Editing a minibinder against a mycothiol-dependent maleylpyruvate isomerase domain protein

A phenylalanine projecting from a helix marked out a binding site built mostly from loops. It belonged to the target, a mycothiol-dependent maleylpyruvate isomerase metal-binding domain-containing protein from Propionibacteriales. All structures and binding effects described here were computed, and none was measured.

The target sequence: MQATDELDRAVDSVVAALTPAIDRDWQTPAGSLDWSCRFTAEHVAHCQLAYAMQLASRAPSHYVRFFSRAIEDSTTAQVLELLEACGRLLSAVVRAAQPTDRGFHPYGMADAEGTAGMGCIELLVHGGDIAAGLGLPFAPPSDVCAWVLARMFPDRQAECASLGSADVDPWAALQWATGRISLPGLPDVGSKWRWHSAPLADH

The starting minibinder, 84 residues long: NEEKYKETITLFDELHEVIKNSDDDDEEDKKIKQEYHDKIIKLLKIIKGSISEEQFYVIEEEDLNVMEGLTKEQQVILHDAIYK

Computed backbone of the complex, before any changes:
Amino acid sequence: MQATDELDRAVDSVVAALTPAIDRDWQTPAGSLDWSCRFTAEHVAHCQLAYAMQLASRAPSHYVRFFSRAIEDSTTAQVLELLEACGRLLSAVVRAAQPTDRGFHPYGMADAEGTAGMGCIELLVHGGDIAAGLGLPFAPPSDVCAWVLARMFPDRQAECASLGSADVDPWAALQWATGRISLPGLPDVGSKWRWHSAPLADH
Amino acid sequence: NEEKYKETITLFDELHEVIKNSDDDDEEDKKIKQEYHDKIIKLLKIIKGSISEEQFYVIEEEDLNVMEGLTKEQQVILHDAIYK
């Protein structure tokens, strides 16, 4: 399975879940975050663009120096359009990358697969925060969530597997791994979680 | 609050200047960088959740100014203080 297919499906899932709510009040906090739903969506879009630039330029030791947000008077529909466009841009960059390409992130020098995984985490986890803030259901595809957990949180995946529980929903496991929910039989993760950006062989 | 936010930005600017003028092998320079880093981390924890979205983007820009000049461990700690 190409990491670009997982990333594209993560984009599809978030856009489909949030589009019906473009007329709601996006100044409402995103879940338990101090950020508004609008700011959270702009942050997700920014991260997709930033990760694409890191990989495409093969940034060696720092972030490419820029920041981005939607133009101030953009509508919510236009912010979602930006988010989708940035996610598709990241997918295109990941698809074009060579196996040896790396882009800097503080959690490690991400390969193409890890870069797609970082994009998926921002989309899915913050997509859940926004959906919670707007009172929307959000259930991203289980196989995408399972892939993100295995690729980006190998130790957390091993913890879930050690319970011998085929009942752990991959979306719930991803939410647990990013400190959003508690899971029975596992300690809370808290705020100090980190993903694994570099190739898994380096783990 | 606004006073602690402004102090944080000032400390970022000062750390940037220390990095530009530092010798990576000089132990005193390493100590000075660590002192600024620790002060910035402490203030970020205090102001997190009480700054505007615009102020957050300014902090993100300041992060970029210093990132390359920090150790890998310092980079991770700073990233966590800003984005988590």

That phenylalanine, target Phe39, lay against Glu53, Phe56 and Tyr57 of the binder's third helix, which continued past target Phe67, Arg65, Tyr63 and His62. The binder's fourth helix and tail met target Phe104, Pro106, Tyr107, Trp193 and Arg194. Each trial made one edit to the template, meaning the best design up to that point, and was judged against it.

The first trial, Tyr83→Asn, was predicted to destabilize the complex severely. The tyrosine, at the end of the fourth helix, had only grazed target His43, yet with asparagine the binder could not be placed reliably. So faint a contact did not explain the loss, though the ring may have supported the binder's own fold.

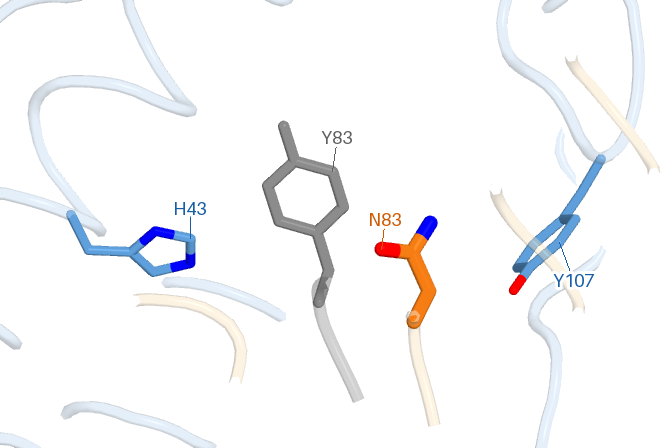
Tyr83→Asn with target His43 and Tyr107, showing the old side chain in gray, the new one in orange and the target's residues in blue. Dashes in these pictures mark polar contacts in a single prediction; the text follows the consensus of the predictions, so the two can differ.

Met67→Phe, in the second trial, left the design far less likely to bind, by the model. The methionine had rested against target Tyr63 from the third helix, and the variant had no dependable binding arrangement. Both side chains are hydrophobic, so shape was the likelier problem: methionine can bend around its neighbours where a rigid ring cannot.

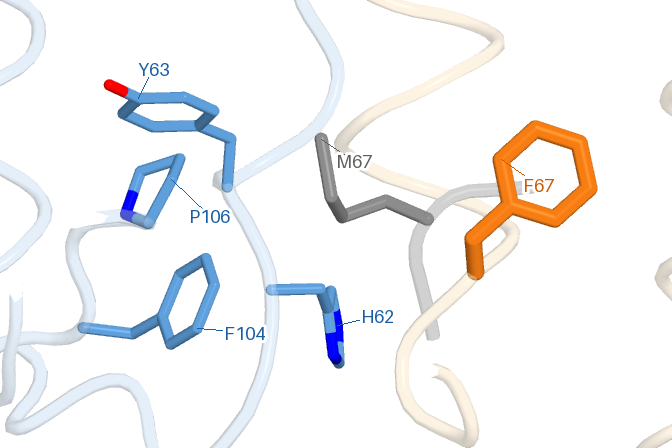
Met67→Phe with target His62, Tyr63, Phe104 and Pro106.

The third trial made Gln75→Leu, and the predicted effect was strongly negative. Glutamine had lain against target Phe104 from the fourth helix, whereas the leucine variant's position on the target was uncertain. An aromatic neighbour was apparently not reason enough to make this position hydrophobic.

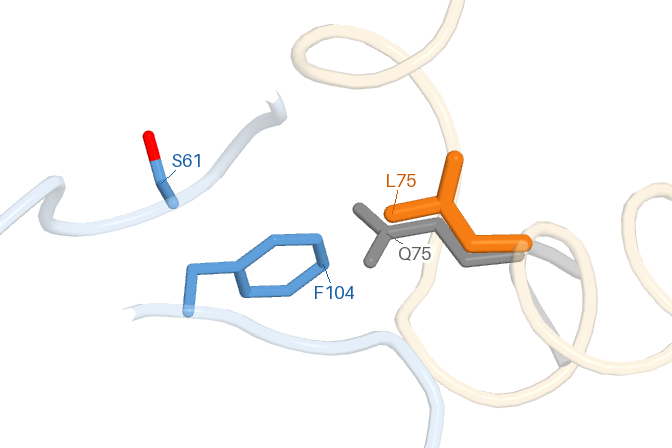
Gln75→Leu, superimposed on the template's pose, with target Ser61 and Phe104.

With His16→Arg in the fourth trial, the modelled interface improved greatly. The histidine, in the first helix, had made no lasting contact with the target. The arginine came near target Arg65, a pairing of like charges that did not itself explain the gain. Elsewhere, binder Lys48 formed a salt bridge with target Asp34, binder Glu54 formed one with target Arg69, and binder Tyr83 settled against target His43. Packing was lost between binder Leu64 and target Arg65, and between binder Asp80 and target Tyr107. The benefit may have been indirect, through a shift in how the binder sat. Arg16 was carried forward in the new template.

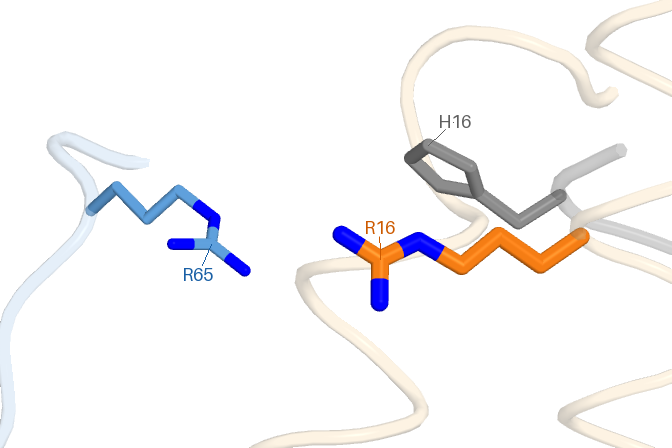
His16→Arg with target Arg65.

Gln75→Lys, the fifth trial, was predicted to destabilize the complex greatly. In this template the glutamine only brushed target Ser61, Phe104 and Pro106, but with lysine no trustworthy complex emerged. Since leucine had also fared badly, a neutral polar side chain may have suited this edge of the interface, although such light contacts left the reason unclear.

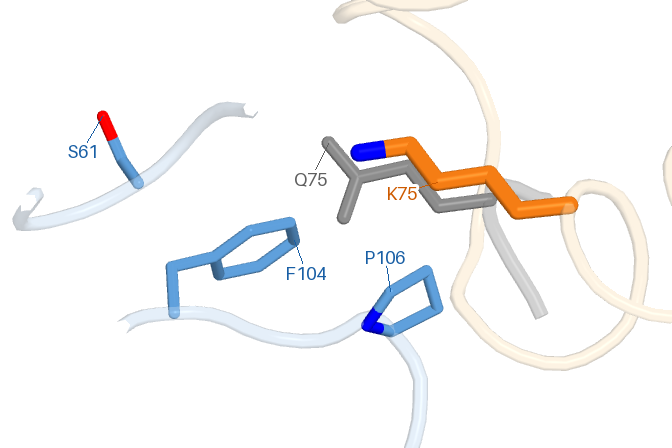
Gln75→Lys, overlaid on the template's pose, with target Ser61, Phe104 and Pro106.

In the sixth trial, Glu53→Phe, the modelled interface deteriorated sharply. The new ring lay against target Phe39, as the glutamate had. However, binder Lys48 lost its salt bridge to target Asp34, binder Met67 came away from target His62, and binder Arg16 left the vicinity of target Arg65. Accommodating the ring may have displaced the binder at a cost to distant contacts.

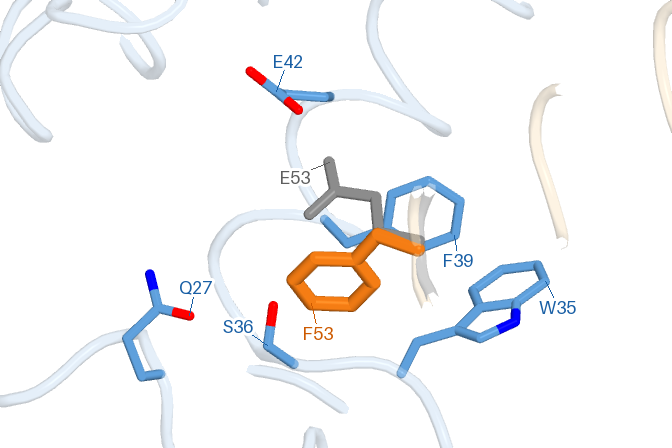
Glu53→Phe with target Gln27, Trp35, Ser36, Phe39 and Glu42.

The seventh trial made Ile77→Glu, and the predicted effect was about neutral. Neither side chain at this fourth-helix position engaged the target consistently, which probably explained why so different a residue was tolerated. Binder Glu68 gained a hydrogen bond to target Ser61, while the backbone of binder Gly49 lost one to target Asp34. The template kept Ile77.

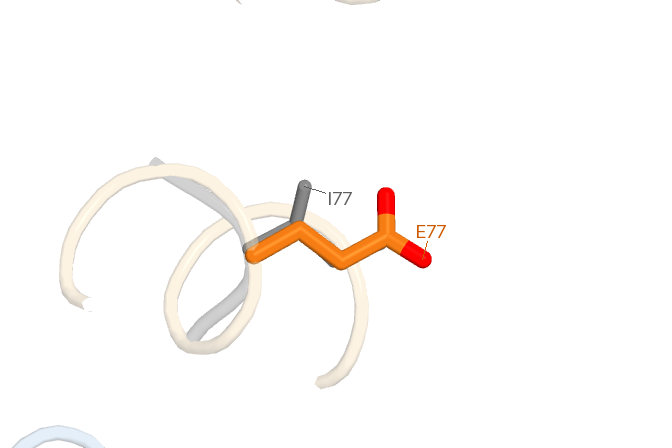
Ile77→Glu, with no target residue near enough to be drawn.

After Glu53→Asp in the eighth trial, the design was much less likely to bind, by the model. The glutamate had leaned on target Phe39, and the aspartate variant could not be docked with confidence. Aspartate keeps the charge but is one methylene shorter, which suggested that reach mattered here and that negative charge alone was insufficient.

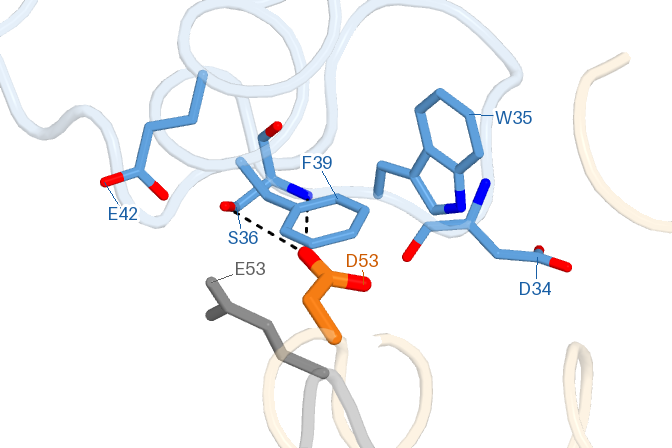
Glu53→Asp with target Asp34, Trp35, Ser36, Phe39 and Glu42.

Asp80→Leu, in the ninth trial, had a large negative predicted effect. From the fourth helix, the aspartate had made a hydrogen bond to target Tyr107 and a salt bridge with target Arg194. Leucine can form neither, a likely reason why the model found no convincing placement for the variant.

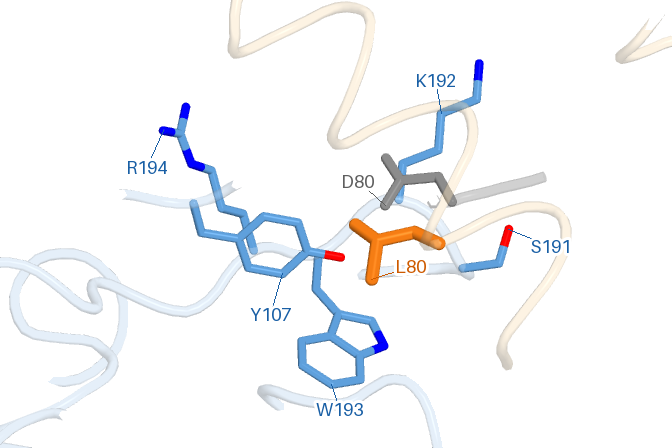
Asp80→Leu with target Tyr107, Ser191, Lys192, Trp193 and Arg194.

The tenth trial, His79→Met, was predicted to destabilize the complex substantially. The histidine had nestled against target Pro106 and Tyr107, and with methionine the binding mode became uncertain. Proline and tyrosine both offer ring faces, which a flat imidazole plausibly matched better than a flexible chain did.

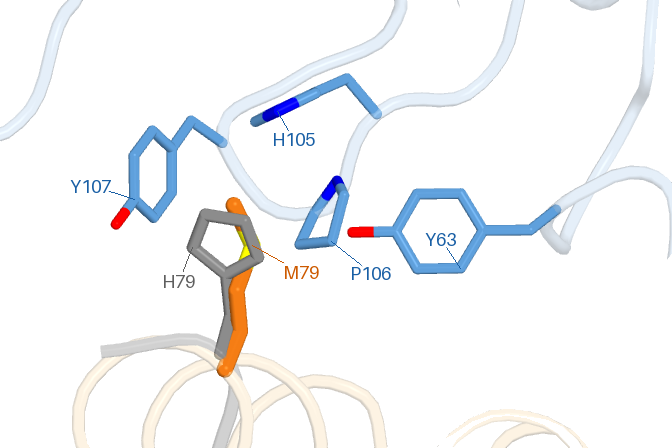
His79→Met with target Tyr63, His105, Pro106 and Tyr107.

Tyr57→Arg, in the eleventh trial, was predicted to stabilize the complex. Like the tyrosine, the arginine lay along target Phe39 and Arg69, but it also formed a salt bridge with target Glu42. Nearby, binder Glu53 gained a hydrogen bond to the backbone of target Ser36. Arginine's long chain seemed to preserve the packing while its tip reached an acidic partner, outweighing the like charge of target Arg69 close by. Arg57 joined Arg16 in the template.

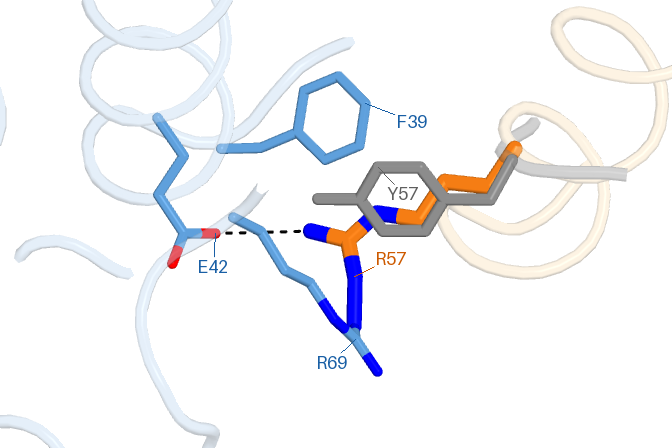
Tyr57→Arg with target Phe39, Glu42 and Arg69.

The twelfth trial made Lys84→Tyr, and the modelled interface deteriorated badly. The terminal lysine had hydrogen-bonded to target Tyr107 and to the backbone of target Trp193, while lying against that tryptophan. The tyrosine instead met target Leu33, Asp34 and Trp35 and hydrogen-bonded to Asp34, and its backbone bonded to target Arg180 and Trp193. These new contacts did not compensate, perhaps because the tail had given up its hold on target Tyr107.

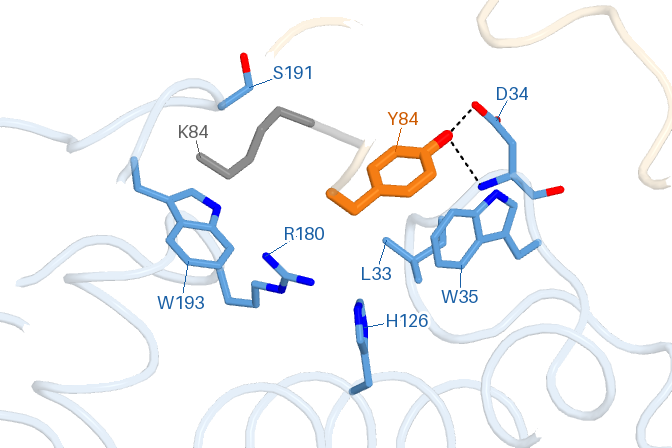
Lys84→Tyr with target Leu33, Asp34, Trp35, His126, Arg180, Ser191 and Trp193.

For Glu53→Leu, the thirteenth trial, the predicted effect was heavily negative. In this template the glutamate touched target Phe39 and hydrogen-bonded to both the side chain and backbone of target Ser36. The leucine variant had no well-defined place on the target, possibly because it could offer packing but no polar tip.

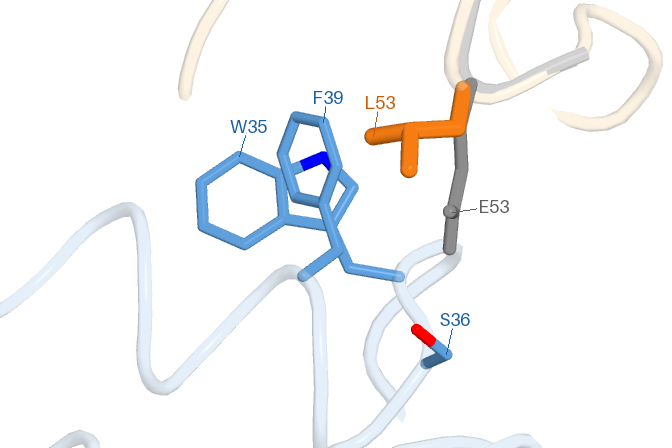
Glu53→Leu, superimposed on the template's pose, with target Trp35, Ser36 and Phe39.

Glu60→Gln, in the fourteenth trial, left the design about as likely to bind, by the model. Both side chains rested on target Phe67 from the third helix. Their shapes are nearly identical, so this contact appeared to depend little on charge. The template kept Glu60.

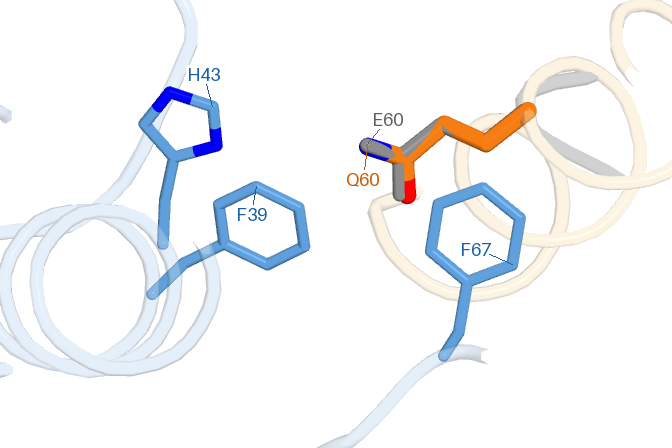
Glu60→Gln with target Phe39, His43 and Phe67.

In the fifteenth trial, Glu53→Trp was predicted to destabilize the complex strongly. Tryptophan spread over target Phe39 and Arg69 but lacked the glutamate's hydrogen bonds to target Ser36. Binder Arg57 shifted toward target Phe67, losing its contact with Phe39 and its salt bridge with Glu42, and binder Lys84 drew near the like charge of target Arg194. The bulky indole probably crowded Arg57 out of position.

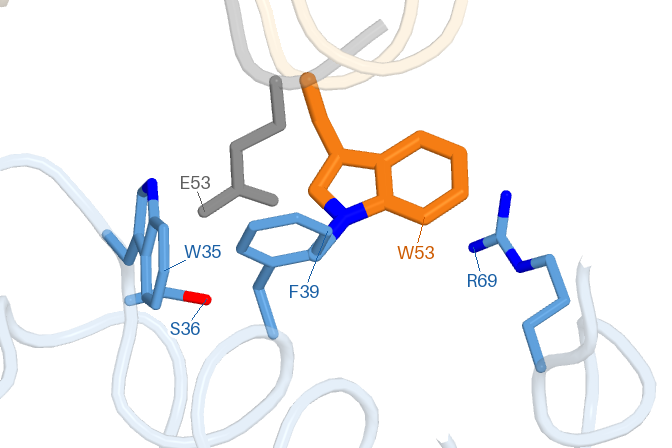
Glu53→Trp with target Trp35, Ser36, Phe39 and Arg69.

The best design overall came from the eleventh trial and carried His16→Arg and Tyr57→Arg. By the model, it was far more likely to bind than the starting design, and its interface was predicted with confidence.

Its sequence: NEEKYKETITLFDELREVIKNSDDDDEEDKKIKQEYHDKIIKLLKIIKGSISEEQFRVIEEEDLNVMEGLTKEQQVILHDAIYK

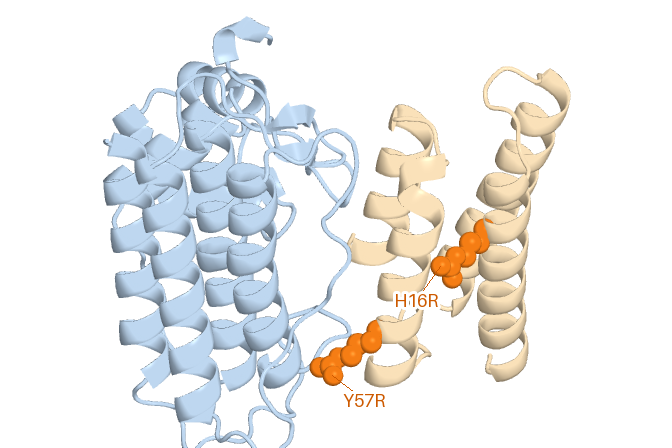
The whole final complex, with the target in pale blue, the binder in pale orange and the side chains from His16→Arg and Tyr57→Arg as orange spheres.

Around target Phe39, the predictions favored long binder side chains that combined packing with a polar tip: Glu53 reaching target Ser36, and Arg57 reaching target Glu42. They also favored arginine at binder position 16, which came with salt bridges from binder Lys48 and Glu54 to target Asp34 and Arg69. Further along, they preferred a flexible Met67 against target Tyr63, the ring of His79 against target Pro106 and Tyr107, an acidic Asp80 at target Tyr107 and Arg194, and Lys84 at target Tyr107 and Trp193. Binder Phe56, Leu64 and Val76 supplied hydrophobic packing but were never varied.

The changes to avoid, by these predictions, were a shorter, aliphatic or aromatic residue at binder position 53, an aromatic ring at 67 or 84, and a nonpolar chain at 79 or 80. Binder Gln75 and Tyr83 were best kept, even where their contacts looked slight. Glutamine at 60 and glutamate at 77 were tolerated, but brought no predicted gain.